# Nanobody substitutions against a Nocardia DUF2945 protein

The target is a DUF2945 domain-containing protein from Nocardia.

Target sequence: MFDKLAVGDSVAWWADSHGRGVEAHDPKAVLRSGRVVSVHHHPTEPNRVVACLVECRAPAAGVYIATIRPDQGHQPTVLTRADDH

Starting nanobody, numbered sequentially along the chain: QVQLQESGGGLVQPGGSLRLSCAASGLTSSTYVMSWYRQAPGKERELVATTFSRSDNTQYADSVKGRFTISRDNAKNTVSLQMNSLKPEDTAVYYCNLYSFRDGERDEYWGQGTQVTVSS

All structures and binding outcomes here are computed predictions, not measurements.

## The CDR loops at the target's Thr77–Thr80 strand

The first mutant, T31D/V33P/F52Y, comes out far behind the starting sequence in the prediction. In that parent, binder Thr31 rests on target Leu79 and Thr80, Val33 grazes target Leu31 and Leu79, and Phe52 covers target Thr77 and Leu79. The mutant cannot be placed reliably. A carboxylate beside leucine or a backbone-restricting proline could be costly, but the three substitutions cannot be separated.

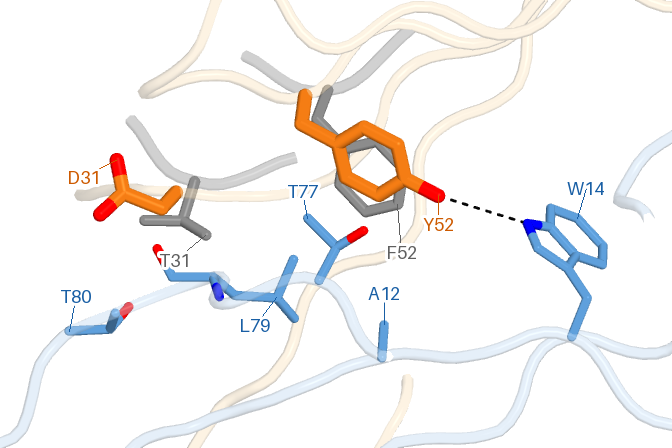
F52Y and T31D near target Trp14, Thr77, Leu79 and Thr80, with old side chains gray, new ones orange and target residues blue. Throughout, dashed lines are the polar contacts of just the one model drawn; the text follows the consensus of the predictions, so the two can differ.

F52L/R54L/N57S is predicted to be strongly deleterious. Besides removing the Phe52 ring, it takes away the charge that pairs binder Arg54 with target Asp84 and shortens Asn57, which hydrogen-bonds to target Thr77. No dependable pose remains, plausibly because so much of CDR2's grip changes together.

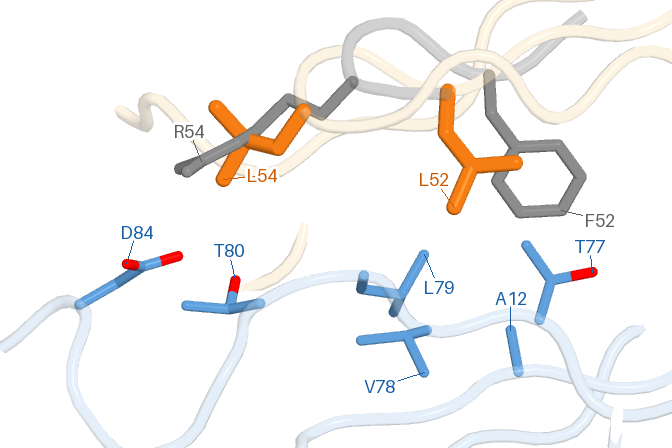
R54L and F52L beside target Thr77, Leu79 and Asp84.

Q59L/F101I/E105Y underperforms the parent sequence in silico. Binder Gln59 originally lies against target Ala24, while in CDR3 Phe101 meets target Leu79 and Glu105 skims target Arg57. Branched isoleucine may cover the leucine less well than a flat ring, though the mutant's placement is too uncertain to tell.

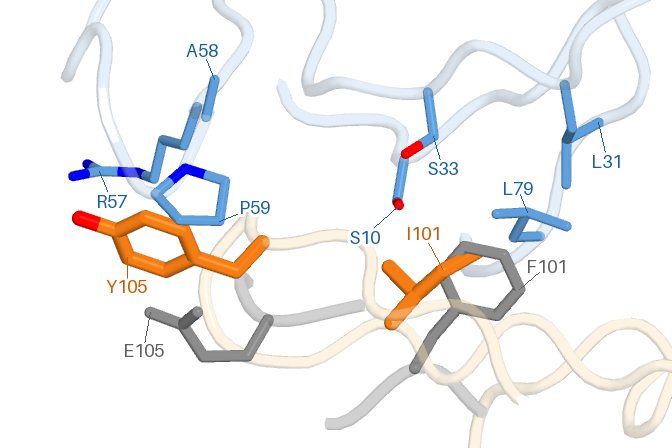
F101I and E105Y with target Ser33, Arg57 and Leu79.

## CDR3 at target Leu31, and the neighbouring loops

The predicted effect of Y99H/R106I is strongly negative. Both binder positions address target Leu31, Tyr99 by packing and Arg106 through a hydrogen bond to its backbone. Histidine offers a smaller, more polar ring, and an isoleucine side chain cannot donate that bond. Without a trustworthy pose, either could be responsible.

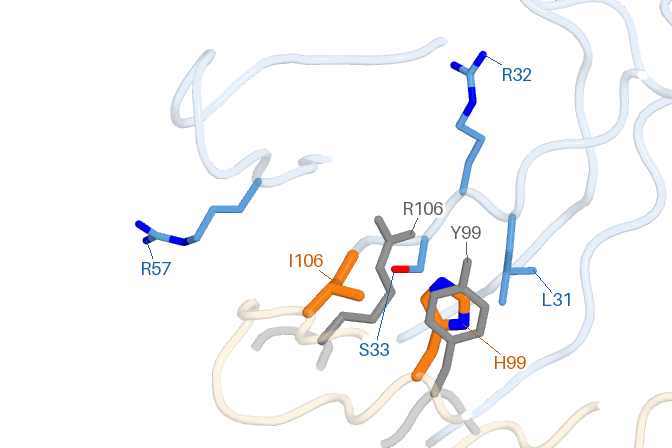
R106I and Y99H around target Leu31, Arg32 and Ser33.

F52P/G104D comes out behind in the prediction. Proline removes the binder's aromatic cover over target Thr77 and Leu79, and aspartate adds a side chain where binder Gly104 just reaches target Arg57. Both restrict the backbone, which may explain why no clear binding mode emerges.

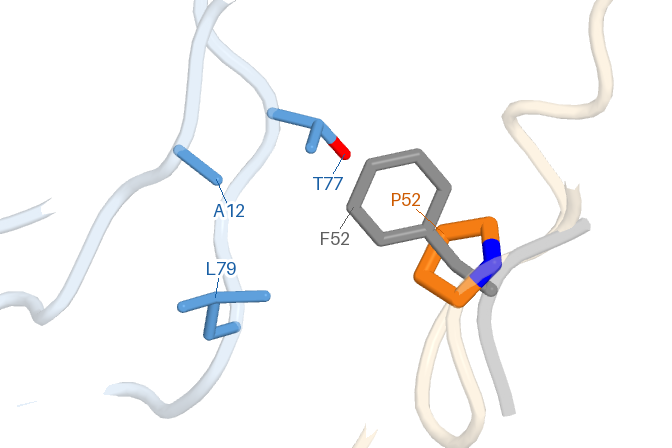
F52P facing target Ala12, Thr77 and Leu79.

S55N/F101L/R106H is predicted to be severely damaging. Binder Ser55 only brushes target Thr77, so suspicion falls more on CDR3, where Phe101 loses its ring beside target Leu79 and histidine may fall short of the target Leu31 backbone. The modelled complex is too uncertain to confirm this.

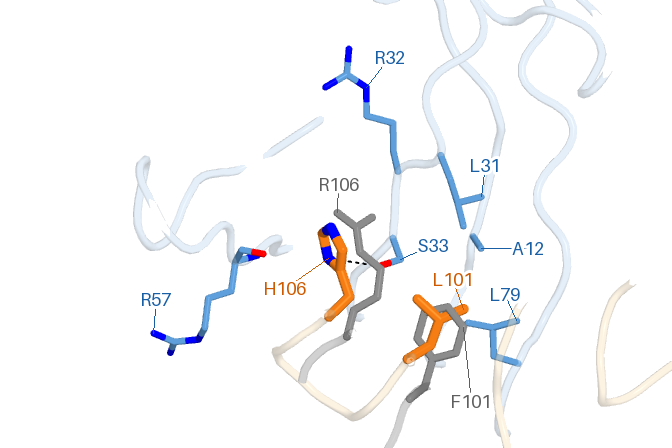
F101L and R106H near target Leu31, Ser33 and Leu79.

S55R/F101Y underperforms by a wide margin in silico. It puts a bulky cation at the binder's light contact with target Thr77 and a hydroxyl on the ring that meets target Leu79. Crowding or an unpaired, buried hydroxyl could account for the lack of a settled pose.

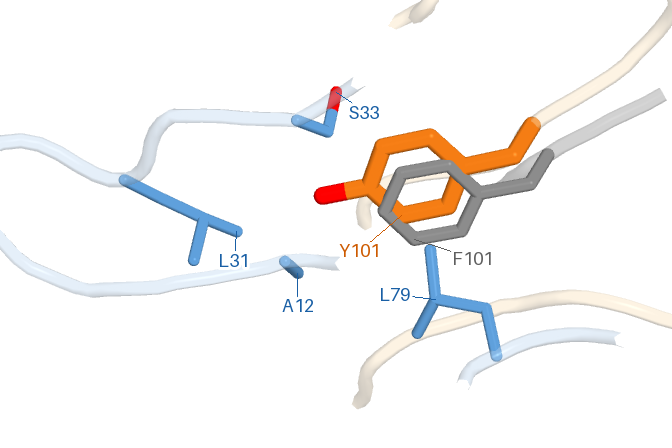
F101Y among target Ala12, Leu31, Ser33 and Leu79.

For V33I/R54E/E105P, the predicted effect is sharply negative. Binder Val33 and Glu105 make only marginal contacts, whereas Arg54 forms the salt bridge to target Asp84. Setting acid against acid is the obvious suspect, although proline could also distort CDR3, and the mutant has no reliable placement.

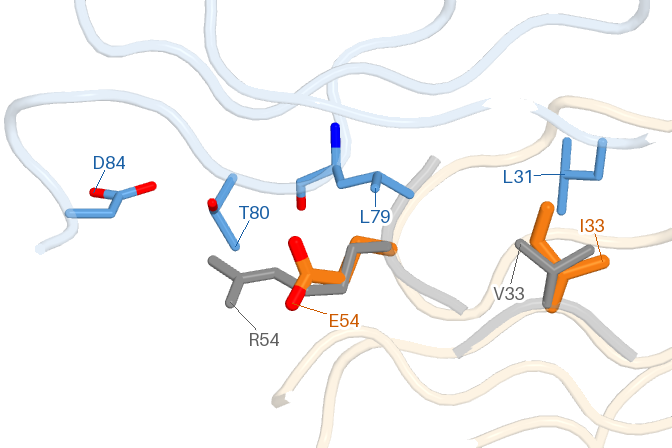
V33I and R54E laid onto the parent's pose, with target Leu31, Leu79 and Asp84.

Q59H/G104A/R106Y falls far behind in the prediction. Rings replace the flexible binder side chains that meet target Ala24 and the target Leu31 backbone, and alanine replaces the glycine near target Arg57. These residues may adapt less easily to the surface, but no convincing pose shows how.

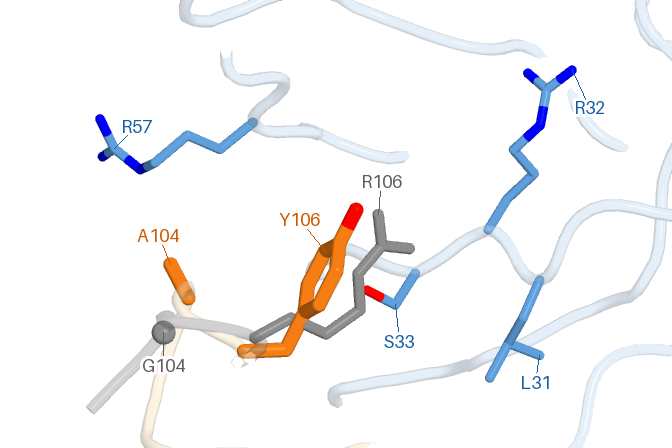
R106Y and G104A superposed on the parent's pose, near target Leu31, Ser33 and Arg57.

S30T/E105D is predicted to be neutral, and the starting sequence stays the parent. Binder position 30 has no persistent target contact with either residue. Asp105 forms a salt bridge with target Arg57, which the glutamate hardly reached. That brings no evident gain, perhaps because the ion pair only repays the cost of shedding water.

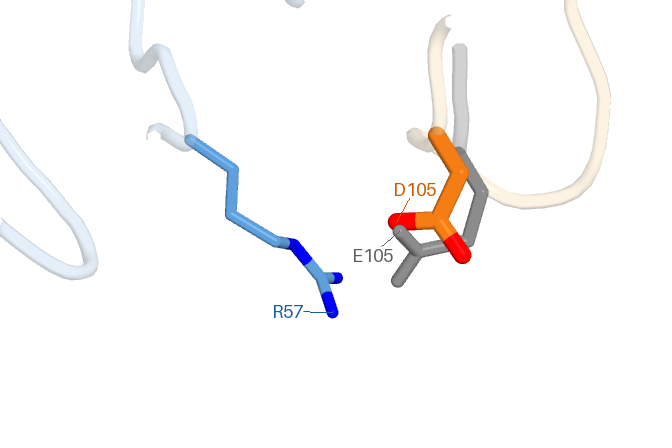
E105D opposite target Arg57.

## The target's Trp14, Leu31 and Leu79 surface

F52Y/R106L comes out ahead in the prediction and becomes the parent sequence. Binder Tyr52 still lies on target Thr77 and, while losing the packing against Leu79, gains a hydrogen bond to target Trp14, presumably through its hydroxyl. Leu106 exchanges arginine's backbone hydrogen bond for packing against target Leu31 and Ser33. Elsewhere, binder Gln59 gains a hydrogen bond to target Trp14, Phe101 reaches target Ser10, and Glu105 settles against target Arg57.

Neither substitution can take sole credit. F52Y also appeared in the first mutant, which suggests that its companions decide how it fares.

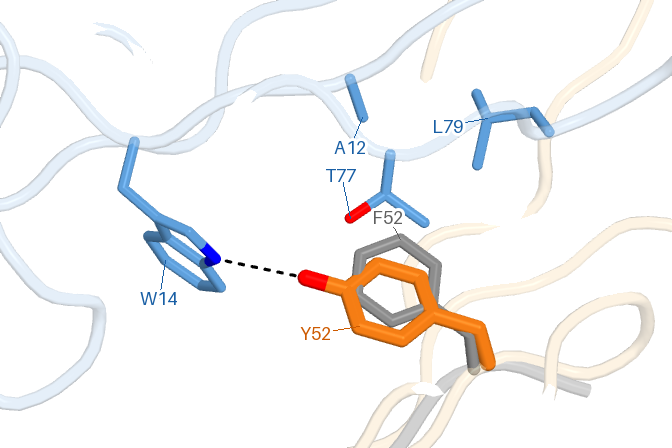
F52Y beside target Trp14, Thr77 and Leu79.

T31V/Y99N/D103G is predicted to be highly beneficial, and all three substitutions join the parent sequence. Binder Val31 keeps the contact with target Leu79 but releases Thr80; a methyl in place of a hydroxyl may suit the leucine better. Asn99 still sits against target Leu31, and Gly103, like the aspartate, scarcely meets target Arg57. Binder Arg54 now hydrogen-bonds to target Thr80 instead of simply leaning on it, and Ala61 regains its starting contact with target His25.

Smaller CDR3 residues may let the nanobody seat better, but these modest contact changes do not fully explain so large a gain.

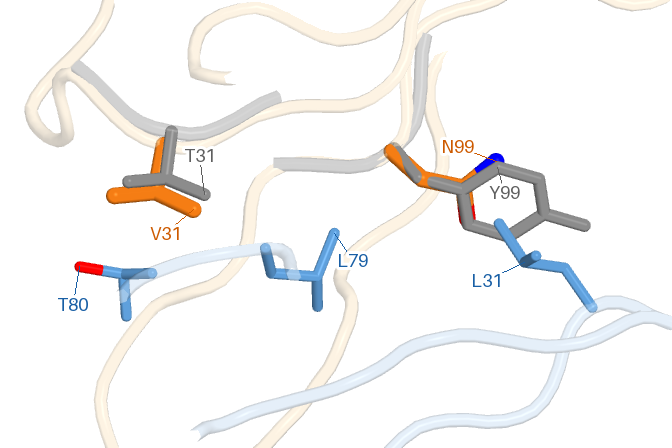
T31V and Y99N with target Leu31, Leu79 and Thr80.

## CDR2 from target Trp14 to Asp84

T50I/Y52W greatly underperforms the new parent in silico. Binder Thr50 lies at the edge of target Trp14, the hydrogen-bond partner of Tyr52. Both substitutions add bulk and remove a hydroxyl, so crowding and loss of that bond are plausible reasons why the pose becomes uncertain.

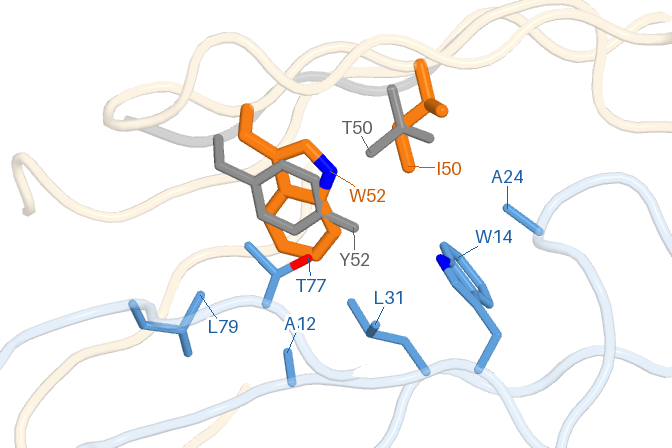
Y52W and T50I around target Trp14, Thr77 and Leu79.

Y52L/S55P/G104Y is predicted to be very damaging. Leucine cannot reproduce the bond from binder Tyr52 to target Trp14, proline constrains CDR2 near target Thr77 and Val78, and a large ring replaces the glycine skirting target Ser33 and Arg57. With no credible complex, the cost cannot be apportioned.

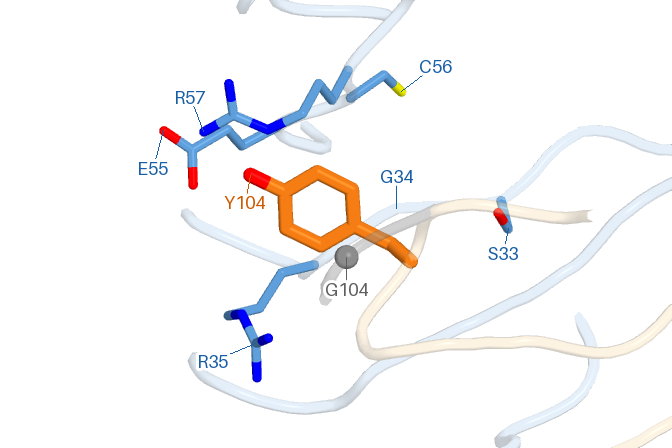
G104Y near target Ser33, Arg35, Glu55 and Arg57.

S55E/N57L/N99T has a large negative predicted effect. Binder Asn57 loses the amide that hydrogen-bonds to target Thr77, a charge arrives nearby at position 55, and branched threonine replaces the asparagine against target Leu31. The missing amide may matter, though the new contacts cannot be defined.

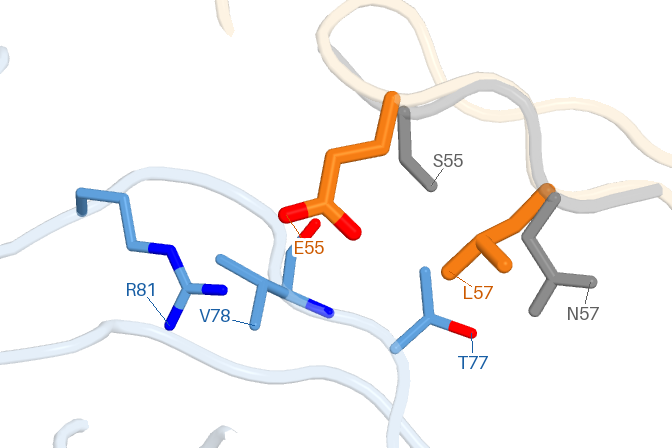
N57L and S55E laid onto the parent's pose, beside target Thr77, Val78 and Arg81.

R54N/N57Y/Q59I comes out far behind in the prediction. In the parent, binder Arg54 bonds to target Thr80 and Asp84, Asn57 to target Thr77, and Gln59 to target Trp14. The mutant finds no assured placement, probably because shorter, bulkier and nonpolar replacements, respectively, cannot preserve this polar network.

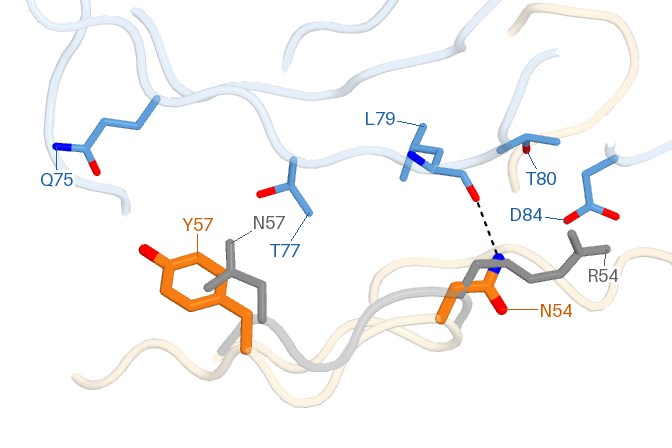
R54N and N57Y along target Thr77, Thr80 and Asp84.

## The interface as a whole

The best design carries T31V/F52Y/Y99N/D103G/R106L. It far outperforms the starting nanobody in silico, and its interface is predicted with confidence.

Final sequence: QVQLQESGGGLVQPGGSLRLSCAASGLTSSVYVMSWYRQAPGKERELVATTYSRSDNTQYADSVKGRFTISRDNAKNTVSLQMNSLKPEDTAVYYCNLNSFRGGELDEYWGQGTQVTVSS

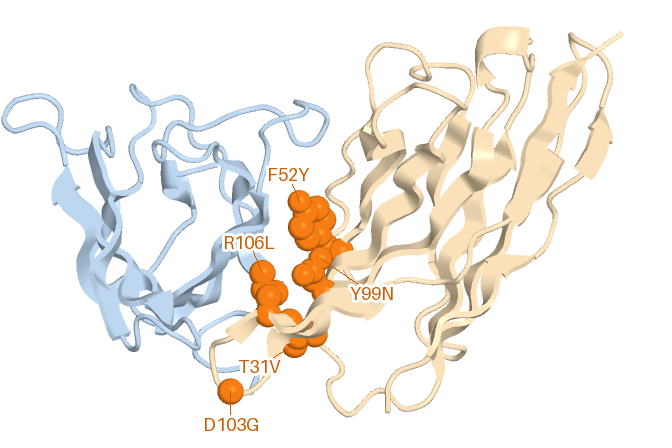
The whole final complex, with the target pale blue, the binder pale orange and side chains that differ from the start as orange spheres.

The predictions favor a polar CDR2 matched to specific partners: binder Tyr52 and Gln59 hydrogen-bonding to target Trp14, Asn57 to target Thr77, and a long, positive Arg54 reaching target Thr80 and Asp84.

Around the target's two leucines, they favor mostly nonpolar packing. Binder Val31 and Phe101 cover target Leu79, while binder Val33, Leu106 and the compact, polar Asn99 meet target Leu31. The unchanged framework also takes part, with binder Leu47, Ala61 and the Tyr60 backbone gathered around target His25.

The predictions disfavor mutants that remove the positive charge at binder position 54, replace Asn57, Gln59, Phe101 or Gly104, put leucine or tryptophan at 52, or introduce proline into the binding loops. Every substitution was made alongside others, so these preferences describe combinations, and their assignment to single positions remains an inference.